# Notes on a two-helix binder for a homing endonuclease associated repeat protein

The target is a homing endonuclease associated repeat-containing protein from Limosilactobacillus vaginalis; the sequence shown may be one domain of it.

Target sequence: MEDHSKELSQAYQKLKREKKRIPYASEFPSRYWAISKYGSWNAFVNHEEHEQVNRHQNNYITKEQLIWEIRQINAKLHYPPHPKNYNRTVTAINRFGSWRKFLAAAGIQATYPFQERSNSFVTLEEIDYRIKEITAKHDGKLTDHILREEGFPIATVYDYFGSMKALKKHYHLTKQ

The binder is a 67-residue minibinder with two helices joined by a loop.

Starting binder sequence: GMTREEIKAEKERLVQEAEEAHQEFDRALSNVKDNGDLSPEAIERYRRASKAFLAALYALEDFLKSQ

The predicted pose of the binder on its target:
């Protein structure tokens, strides 16, 4: 039996648009082929509805939309975005070849040194919790030495703040 | 040496692995960020998920660079 999956899908989507709801099997002229291929009307419908969601999410996002989104994130962060800061990072890397190439295409420049392949696992929320915990343990002090002593990755400071000075400014610790 | 079909298949595999690692990272992050679970176990799950996600991303980048 020939594979008519494209024709079935096109006919289903057309009928669904016309009805403005999931059509009944009795309304679908090619229902015999759909049922034969997928085992039941419900199985065919489930297949089509799952594929439509995947197709929409994966196939319609453009390079231009990816660039627009990362620019919005960059404006909010005040430093170059990390791959963990973006929900479409895998798509962006696949389309542009690398995270660095993606940021370059978006016109985003690193304004401070950072490790290209940082293994940073932290978000700003985890950083905030850890910095406050460390600072409290050390009587309101925060230095490179203290962070190293506590096992806090210094690369994370540069990835998110750019410097120890910027970190201290953010937490109002510059009097120290 | 890889054929065009082998390159496409390997790329699809690496993309799928990175997407799966991304989903686990998002779940672990949401547990810490949205649910407020800051237990050592929750933080360690987040750390492992973050490391696995970055490793999958770098594997994908390395493959793309080699093509």
């Amino acid at each position: 039996m020939e594979d008519h999956s494209k024709e079935l899908s096109q006919a289903y989507q057309k009928l669904k648009r016309e009805k403005k709801r999931i059509p009944y099997a009795s309304e679908f002229p090619s229902r015999y082929w759909a049922i034969s291929k997928y085992g039941s009307w419900n199985a065919f419908v489930n297949h089509e509805e799952h594929e439509q969601v995947n197709r929409h999410q994966n196939n319609y996002i453009t390079k231009e939309q990816l660039i627009w989104e990362i620019r919005q994130i960059n404006a909010k962060l005040h430093y170059p975005p990390h791959p963990k800061n973006y929900n479409r990072t895998v798509t962006a890397i696949n389309r542009f070849g690398s995270w660095r190439k993606f940021l370059a295409a978006a016109g985003i420049q690193a304004t401070y040194p950072f490790q290209e392949r940082s293994n940073s696992f932290v978000t700003l929320e985890e950083i905030d919790y850890r910095i406050k915990e460390i600072t409290a343990k050390h009587d309101g002090k925060l230095t490179d030495h203290i962070l190293r002593e506590e096992g806090f990755p210094i690369a994370t400071v540069y990835d998110y703040f750019g410097s120890m000075k910027a970190l201290k400014k953010h937490y109002h610790l510059t009097k120290q | 040496g890889m054929t065009r079909e082998e390159i496409k298949a390997e790329k699809e595999r690496l993309v799928q692995e990175a997407e799966e690692a991304h989903q686990e990272f998002d779940r672990a992050l949401s547990n810490v960020k949205d649910n407020g679970d800051l237990s050592p176990e929750a933080i360690e799950r987040y750390r492992r998920a973050s490391k696995a996600f970055l490793a999958a991303l770098y594997a994908l980048e390395d493959f793309l660079k080699s093509q």

The site centres on a target helix that presents Lys84, Thr89, Val90, Ile93 and Asn94. Nearby lie His82, Asn87, Gly97, Ser98, Trp99, Arg117 and Asn119, with Glu126 and Tyr129 further along. In the starting model, binder helix 1 places Val15 against Asn94, Ala18 and Glu19 against Val90, His22 against Asn87 and Phe25 against Lys84. Helix 2 adds Phe53, Leu54, Leu57, Tyr58, Leu60, Glu61 and Leu64. All structures and outcomes here are computed, judged from how a structure prediction model rates the interface, and none is measured.

## The helix 2 face toward Ile93 and Trp99

The R47T and E61W variant, modelled in complex with the target, is seemingly a much weaker binder, so the starting design remains the running best. Binder Glu61 had rested on Ile93 and Ser98 and hydrogen-bonded to the backbone of Trp99, while Arg47 had no lasting contact. The model offers no trustworthy pose for the replacements. Trp is bulky and lacks Glu's negative charge, which may suit this spot poorly, though the two mutations are not separated.

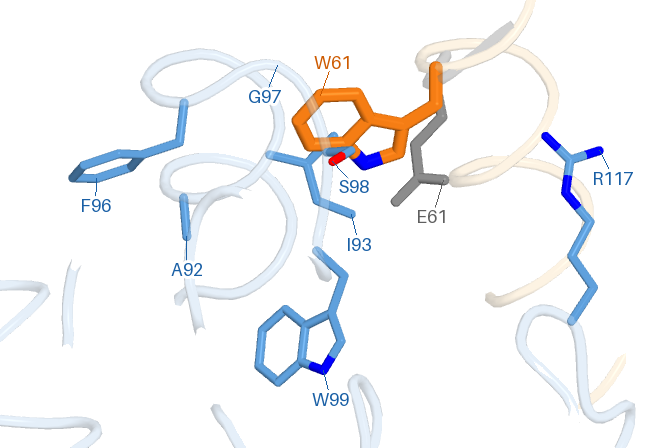
Close-up of E61W laid onto the earlier design's pose, with the old side chain gray, the new one orange and target residues including Ile93, Ser98 and Trp99 blue. The close-ups each come from a single predicted structure, whose polar contacts are dashed; a bond that most other predictions lack is treated as absent in the text.

Variant L57S, Y58M is predicted to be strongly affinity-lowering, and the running best stands. Leu57 had covered Thr89, Val90 and Ile93, and Tyr58 had sat on Arg117. No reliable pose shows what Ser57 and Met58 do instead. Ser is small and polar, so a loss of greasy contact is one plausible cause.

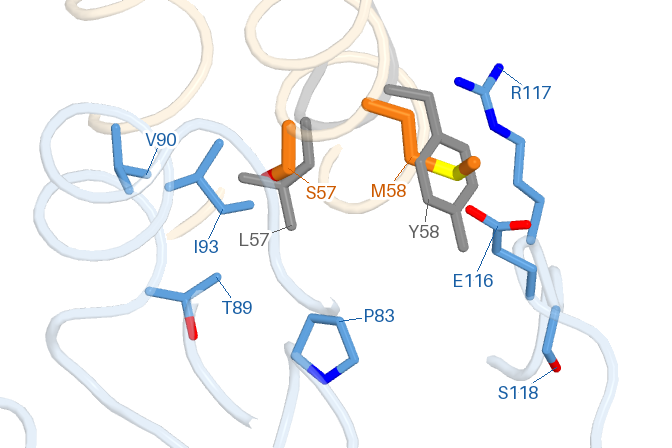
Close-up of L57S and Y58M laid onto the earlier design's pose, near target residues Thr89, Val90, Ile93 and Arg117.

The R47K, F53Q and L60V substitutions are predicted to reduce affinity for the target by a wide margin, and none is kept. Phe53 had lain over Lys84 and Thr89, and Leu60 against Ile93; Arg47 again had no steady partner. The new side chains cannot be placed with confidence. Gln gives up the aromatic ring of Phe, which may matter here, but the trio cannot be untangled.

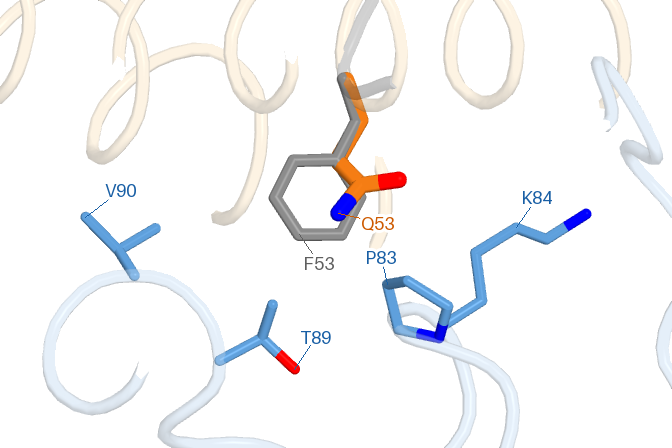
Close-up of F53Q laid onto the earlier design's pose, near target residues Lys84, Thr89 and Val90.

The E19D and E61D variant, modelled in complex with the target, is seemingly a far weaker binder, and the running best is unchanged. Glu19 had touched Val90, while Glu61 had its contacts with Ile93, Ser98 and the Trp99 backbone. Asp keeps the charge at both positions but is shorter, so reach may be the problem. The model gives no dependable pose to confirm it.

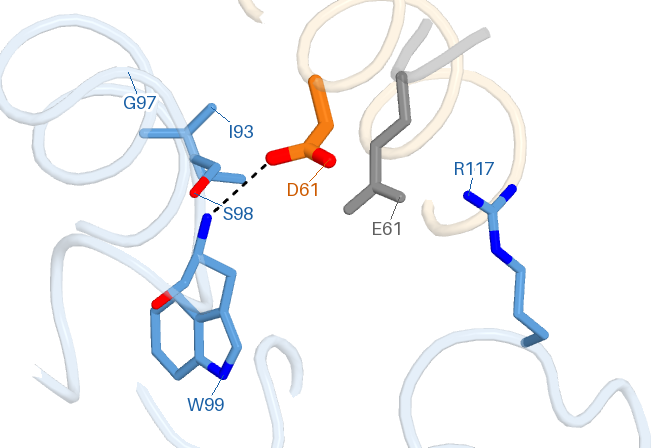
Close-up of E61D, near target residues Ile93, Ser98, Trp99 and Arg117.

## The Lys84 and Asn87 corner

Variant H22N, L54N, Y58Q is predicted to be affinity-lowering, and heavily so; the running best stays. Asn22 trades His22's contact with Asn87 for a hydrogen bond to that residue's backbone. Leu54 had covered His82, Lys84 and Asn119, whereas Asn54 only grazes the last two, and Gln58 loses Tyr58's hold on Arg117. The binder also settles in a shifted pose. Lost nonpolar and aromatic contact on helix 2 probably outweighs the one new hydrogen bond.

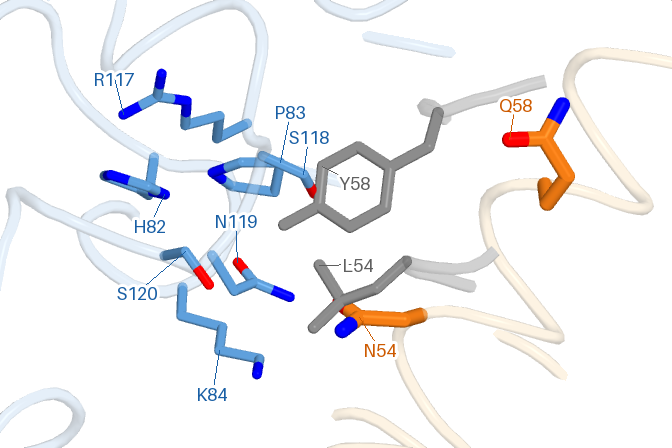
Close-up of L54N and Y58Q, near target residues His82, Lys84, Arg117 and Asn119.

The H22L and F53V substitutions are predicted to reduce affinity for the target greatly, and neither is carried forward. Leu22 leaves Asn87 and makes only slight contact with Thr89 and Val90. Val53 still meets Lys84 but no longer reaches Thr89, and the pose moves. Val is smaller than Phe and not aromatic, a possible reason for the drop, although Leu22 shares the blame or the innocence.

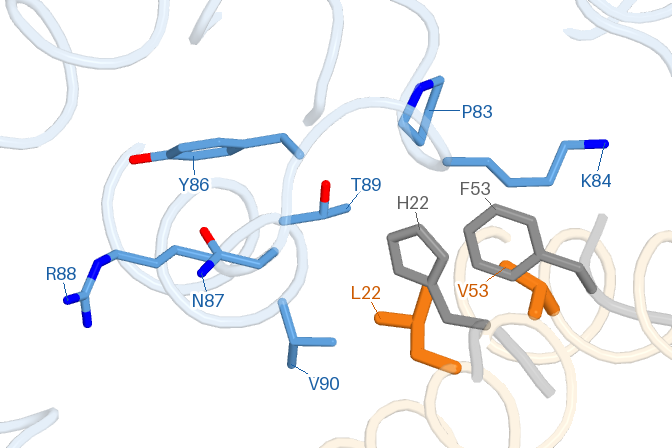
Close-up of H22L and F53V, near target residues Lys84, Asn87, Thr89 and Val90.

The F25Y variant, modelled in complex with the target, is seemingly no different as a binder, and the running best keeps Phe25. Tyr25 stays on Lys84 and adds a hydrogen bond to Glu126. As the pose shifts, binder Val32, Ile43 and Tyr46 gather on Tyr129, while Phe53 loses Lys84. These gains and losses may roughly cancel.

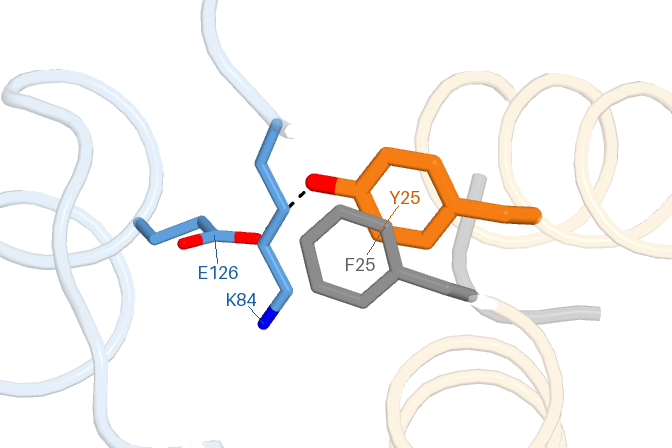
Close-up of F25Y, near target residues Lys84 and Glu126.

Variant E19L, L54Q, L57M is predicted to be strongly affinity-lowering, and the running best holds. Leu19 keeps Glu19's contact with Val90. Gln54, however, swaps His82, Lys84 and Asn119 for a faint touch on Phe121, and Met57 moves from Thr89 and Val90 to Pro83 and Phe121 while keeping Ile93. The pose is displaced. Polar Gln may be a poor stand-in for Leu54, but three mutations changed together.

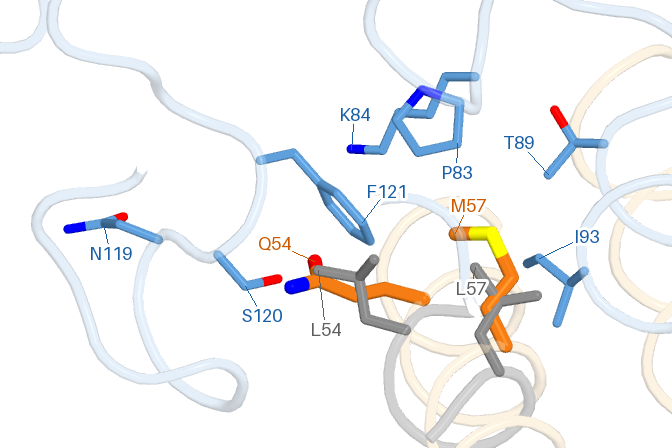
Close-up of L54Q and L57M, near target residues Pro83, Lys84, Ile93, Asn119 and Phe121.

## Residue 33 and its helix 2 partners in mutation

The K33R and L57A substitutions are predicted to enhance affinity for the target, a plain gain, and both enter the running best. Arg33 now rests on Glu125, which Lys33 had only brushed; opposite charges make that pairing reasonable. Ala57 retains just a trace of Leu57's contact, near Ile93, and Glu61 no longer sits on Ile93. His22 gains a hydrogen bond to the Tyr86 backbone, but Lys65 ends up near like-charged Arg117. The contacts do not explain why trimming Leu57 is tolerated, nor which mutation helps.

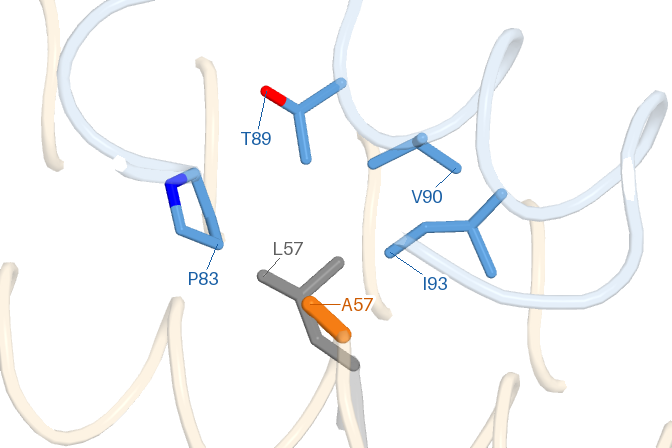
Close-up of L57A, near target residues Pro83, Thr89, Val90 and Ile93.

The R33N and F53V variant, modelled in complex with the target, is seemingly a much weaker binder, so Arg33 and Phe53 remain. Asn33 finds new partners in a shifted pose: it lies on Pro153 and hydrogen-bonds to the backbones of Ile154 and Ala155. Lys11 gains a hydrogen bond to Asn94, and Leu38 and Ile43 reach Tyr158. Against that, Val15 loses Asn94 and Val53 again keeps Lys84 without Thr89. The smaller, non-aromatic Val53 may contribute to the loss, but the pair is not separated.

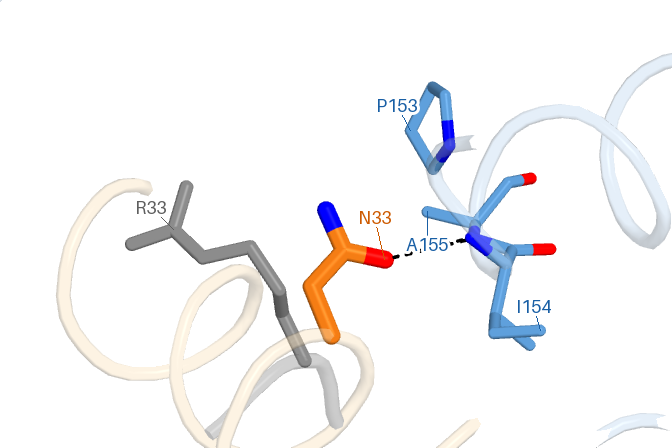
Close-up of R33N, with the old binder laid onto the new pose, near target residues Pro153, Ile154 and Ala155.

## The loop between the helices

Variant L38D is predicted to be affinity-enhancing, again by a plain margin, and Asp38 joins the running best. Leu38 had touched Tyr129; Asp38 has no lasting target contact. The binder shifts, bringing Leu29 onto Ala155, Val32 onto Tyr158 and Arg33 into a salt bridge with Asp144. The benefit therefore seems to come through these other residues rather than from Asp38 itself.

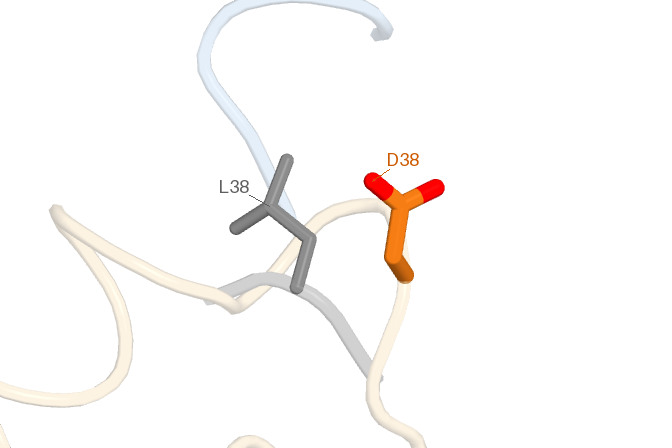
Close-up of L38D, with the old binder laid onto the new pose and no target residue close enough to be drawn.

## The helix 1 face

The H22L, F25Y and V32M substitutions are predicted to enhance affinity for the target, a plain improvement, and all three are carried forward. Leu22 gives up His22's contacts with Tyr86 and Asn87 to lie on Val90. Tyr25 stays on Lys84 and adds a hydrogen bond to its backbone. Met32 remains on Tyr158 without Val32's backbone hydrogen bond, while Arg33's own backbone now bonds to Tyr158. Arg33 loses its salt bridge with Asp144 and its contact with Ile154. Leu22 against Val90 is a sensible nonpolar match, but the credit belongs to the set.

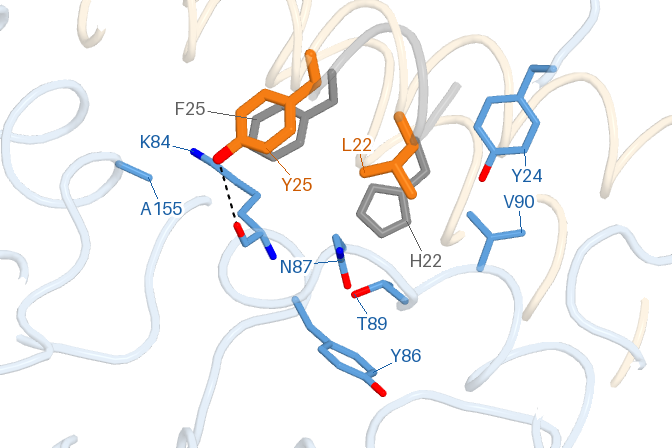
Close-up of H22L and F25Y, near target residues Lys84, Tyr86, Asn87 and Val90.

The V15H, Y25D and I43H variant, modelled in complex with the target, is seemingly a far weaker binder, and the running best is kept. His15 holds Asn94 and adds Val90; His43, like Ile43, only skims Gly162. Asp25 forms a salt bridge with Lys84 in place of Tyr25's contact and backbone hydrogen bond. In the shifted pose, Tyr46 loses its bond to the Ala155 backbone but gains one to Lys84, and Arg33 loses its backbone bond to Tyr158. One salt bridge may not repay the lost contacts.

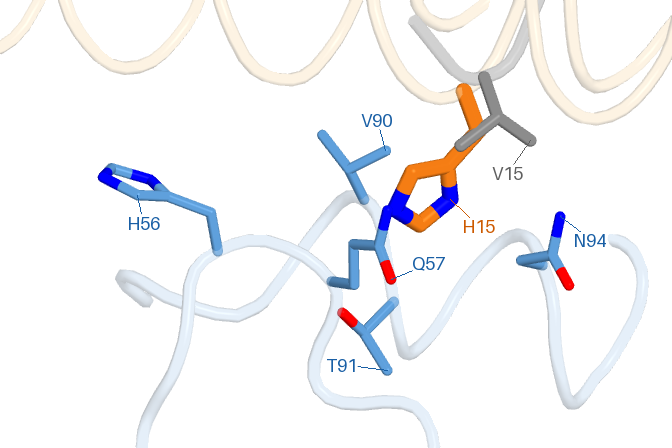
Close-up of V15H, near target residues Val90, Thr91 and Asn94.

Variant R33V is predicted to be affinity-preserving, and the running best retains Arg33. Arg33 had sat near like-charged Arg148 while its backbone bonded to Tyr158. Val33 instead lays its side chain on Tyr158, and Leu29 loses Ile154. Relief from the like charge may offset what is lost.

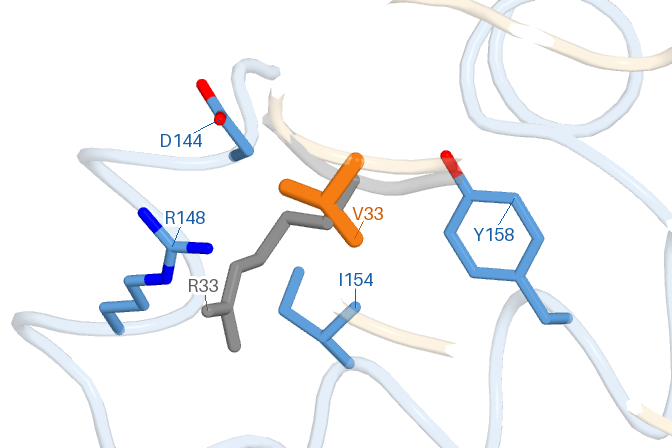
Close-up of R33V, with the old binder laid onto the new pose, near target residues Asp144, Arg148, Ile154 and Tyr158.

## Both helices together

The V15Q, S50Y and A57Q substitutions are predicted to reduce affinity for the target severely, and none is adopted. Val15 had rested on Asn94, Ser50 had hydrogen-bonded to Lys84 and Asn119, and Ala57 had barely met Ile93. The new side chains have no believable pose. All three are larger than those they replace, so crowding is possible but unproven.

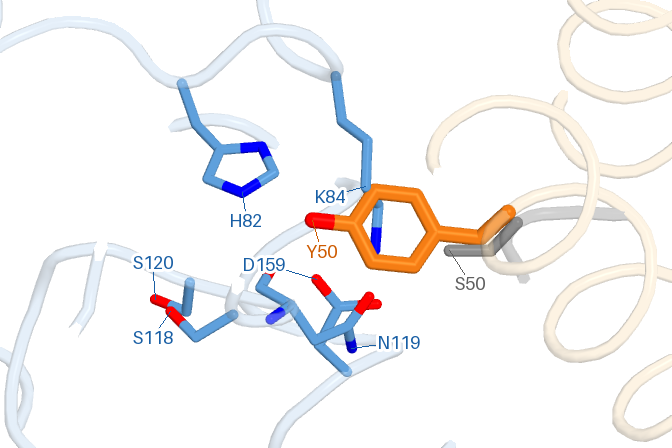
Close-up of S50Y laid onto the earlier design's pose, near target residues Lys84, Asn119 and Asp159.

The overall best is thus the design carrying H22L, F25Y, V32M, K33R, L38D and L57A, predicted to be a far stronger binder than the start.

Final binder sequence: GMTREEIKAEKERLVQEAEEALQEYDRALSNMRDNGDDSPEAIERYRRASKAFLAAAYALEDFLKSQ

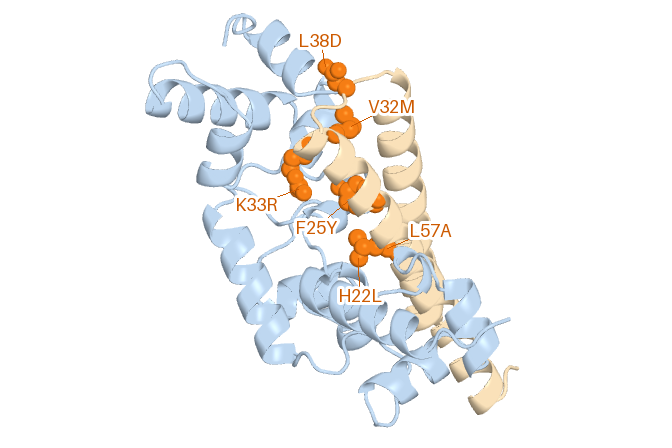
The whole final complex, with the target pale blue, the binder pale orange and the side chains that differ from the start shown as orange spheres.

## What this target wants from a binder

On helix 1, the predictions favor nonpolar side chains facing Val90 and Tyr158, here Leu22 and Met32, and Tyr25 over Lys84. Yet F25Y alone changes little, and H22L also appears in a losing pair, so their value may depend on the surrounding pose. Val15 looks worth keeping beside Asn94, since His and Gln there appear only in losing sets. Position 33 is more forgiving: Val matches Arg when tested alone.

On helix 2, the predictions favor Phe53 over Lys84 and Thr89, Leu54 by His82 and Lys84, and Glu61 by Ser98 and Trp99. Every replacement tried at these positions loses, though always alongside other mutations. Small Ser50, which hydrogen-bonds to Lys84 and Asn119, is also best left alone on present evidence. Position 57 accepts Ala in a winning pair, while Ser, Met and Gln fall in losing sets, a pattern that size alone does not explain.

In the loop, Asp38 is the clearest single gain, despite touching nothing on the target. The predictions advise against polar swaps at Phe53 and Leu54, against shortening or replacing Glu61, and against judging a mutation only by the contacts its own side chain makes.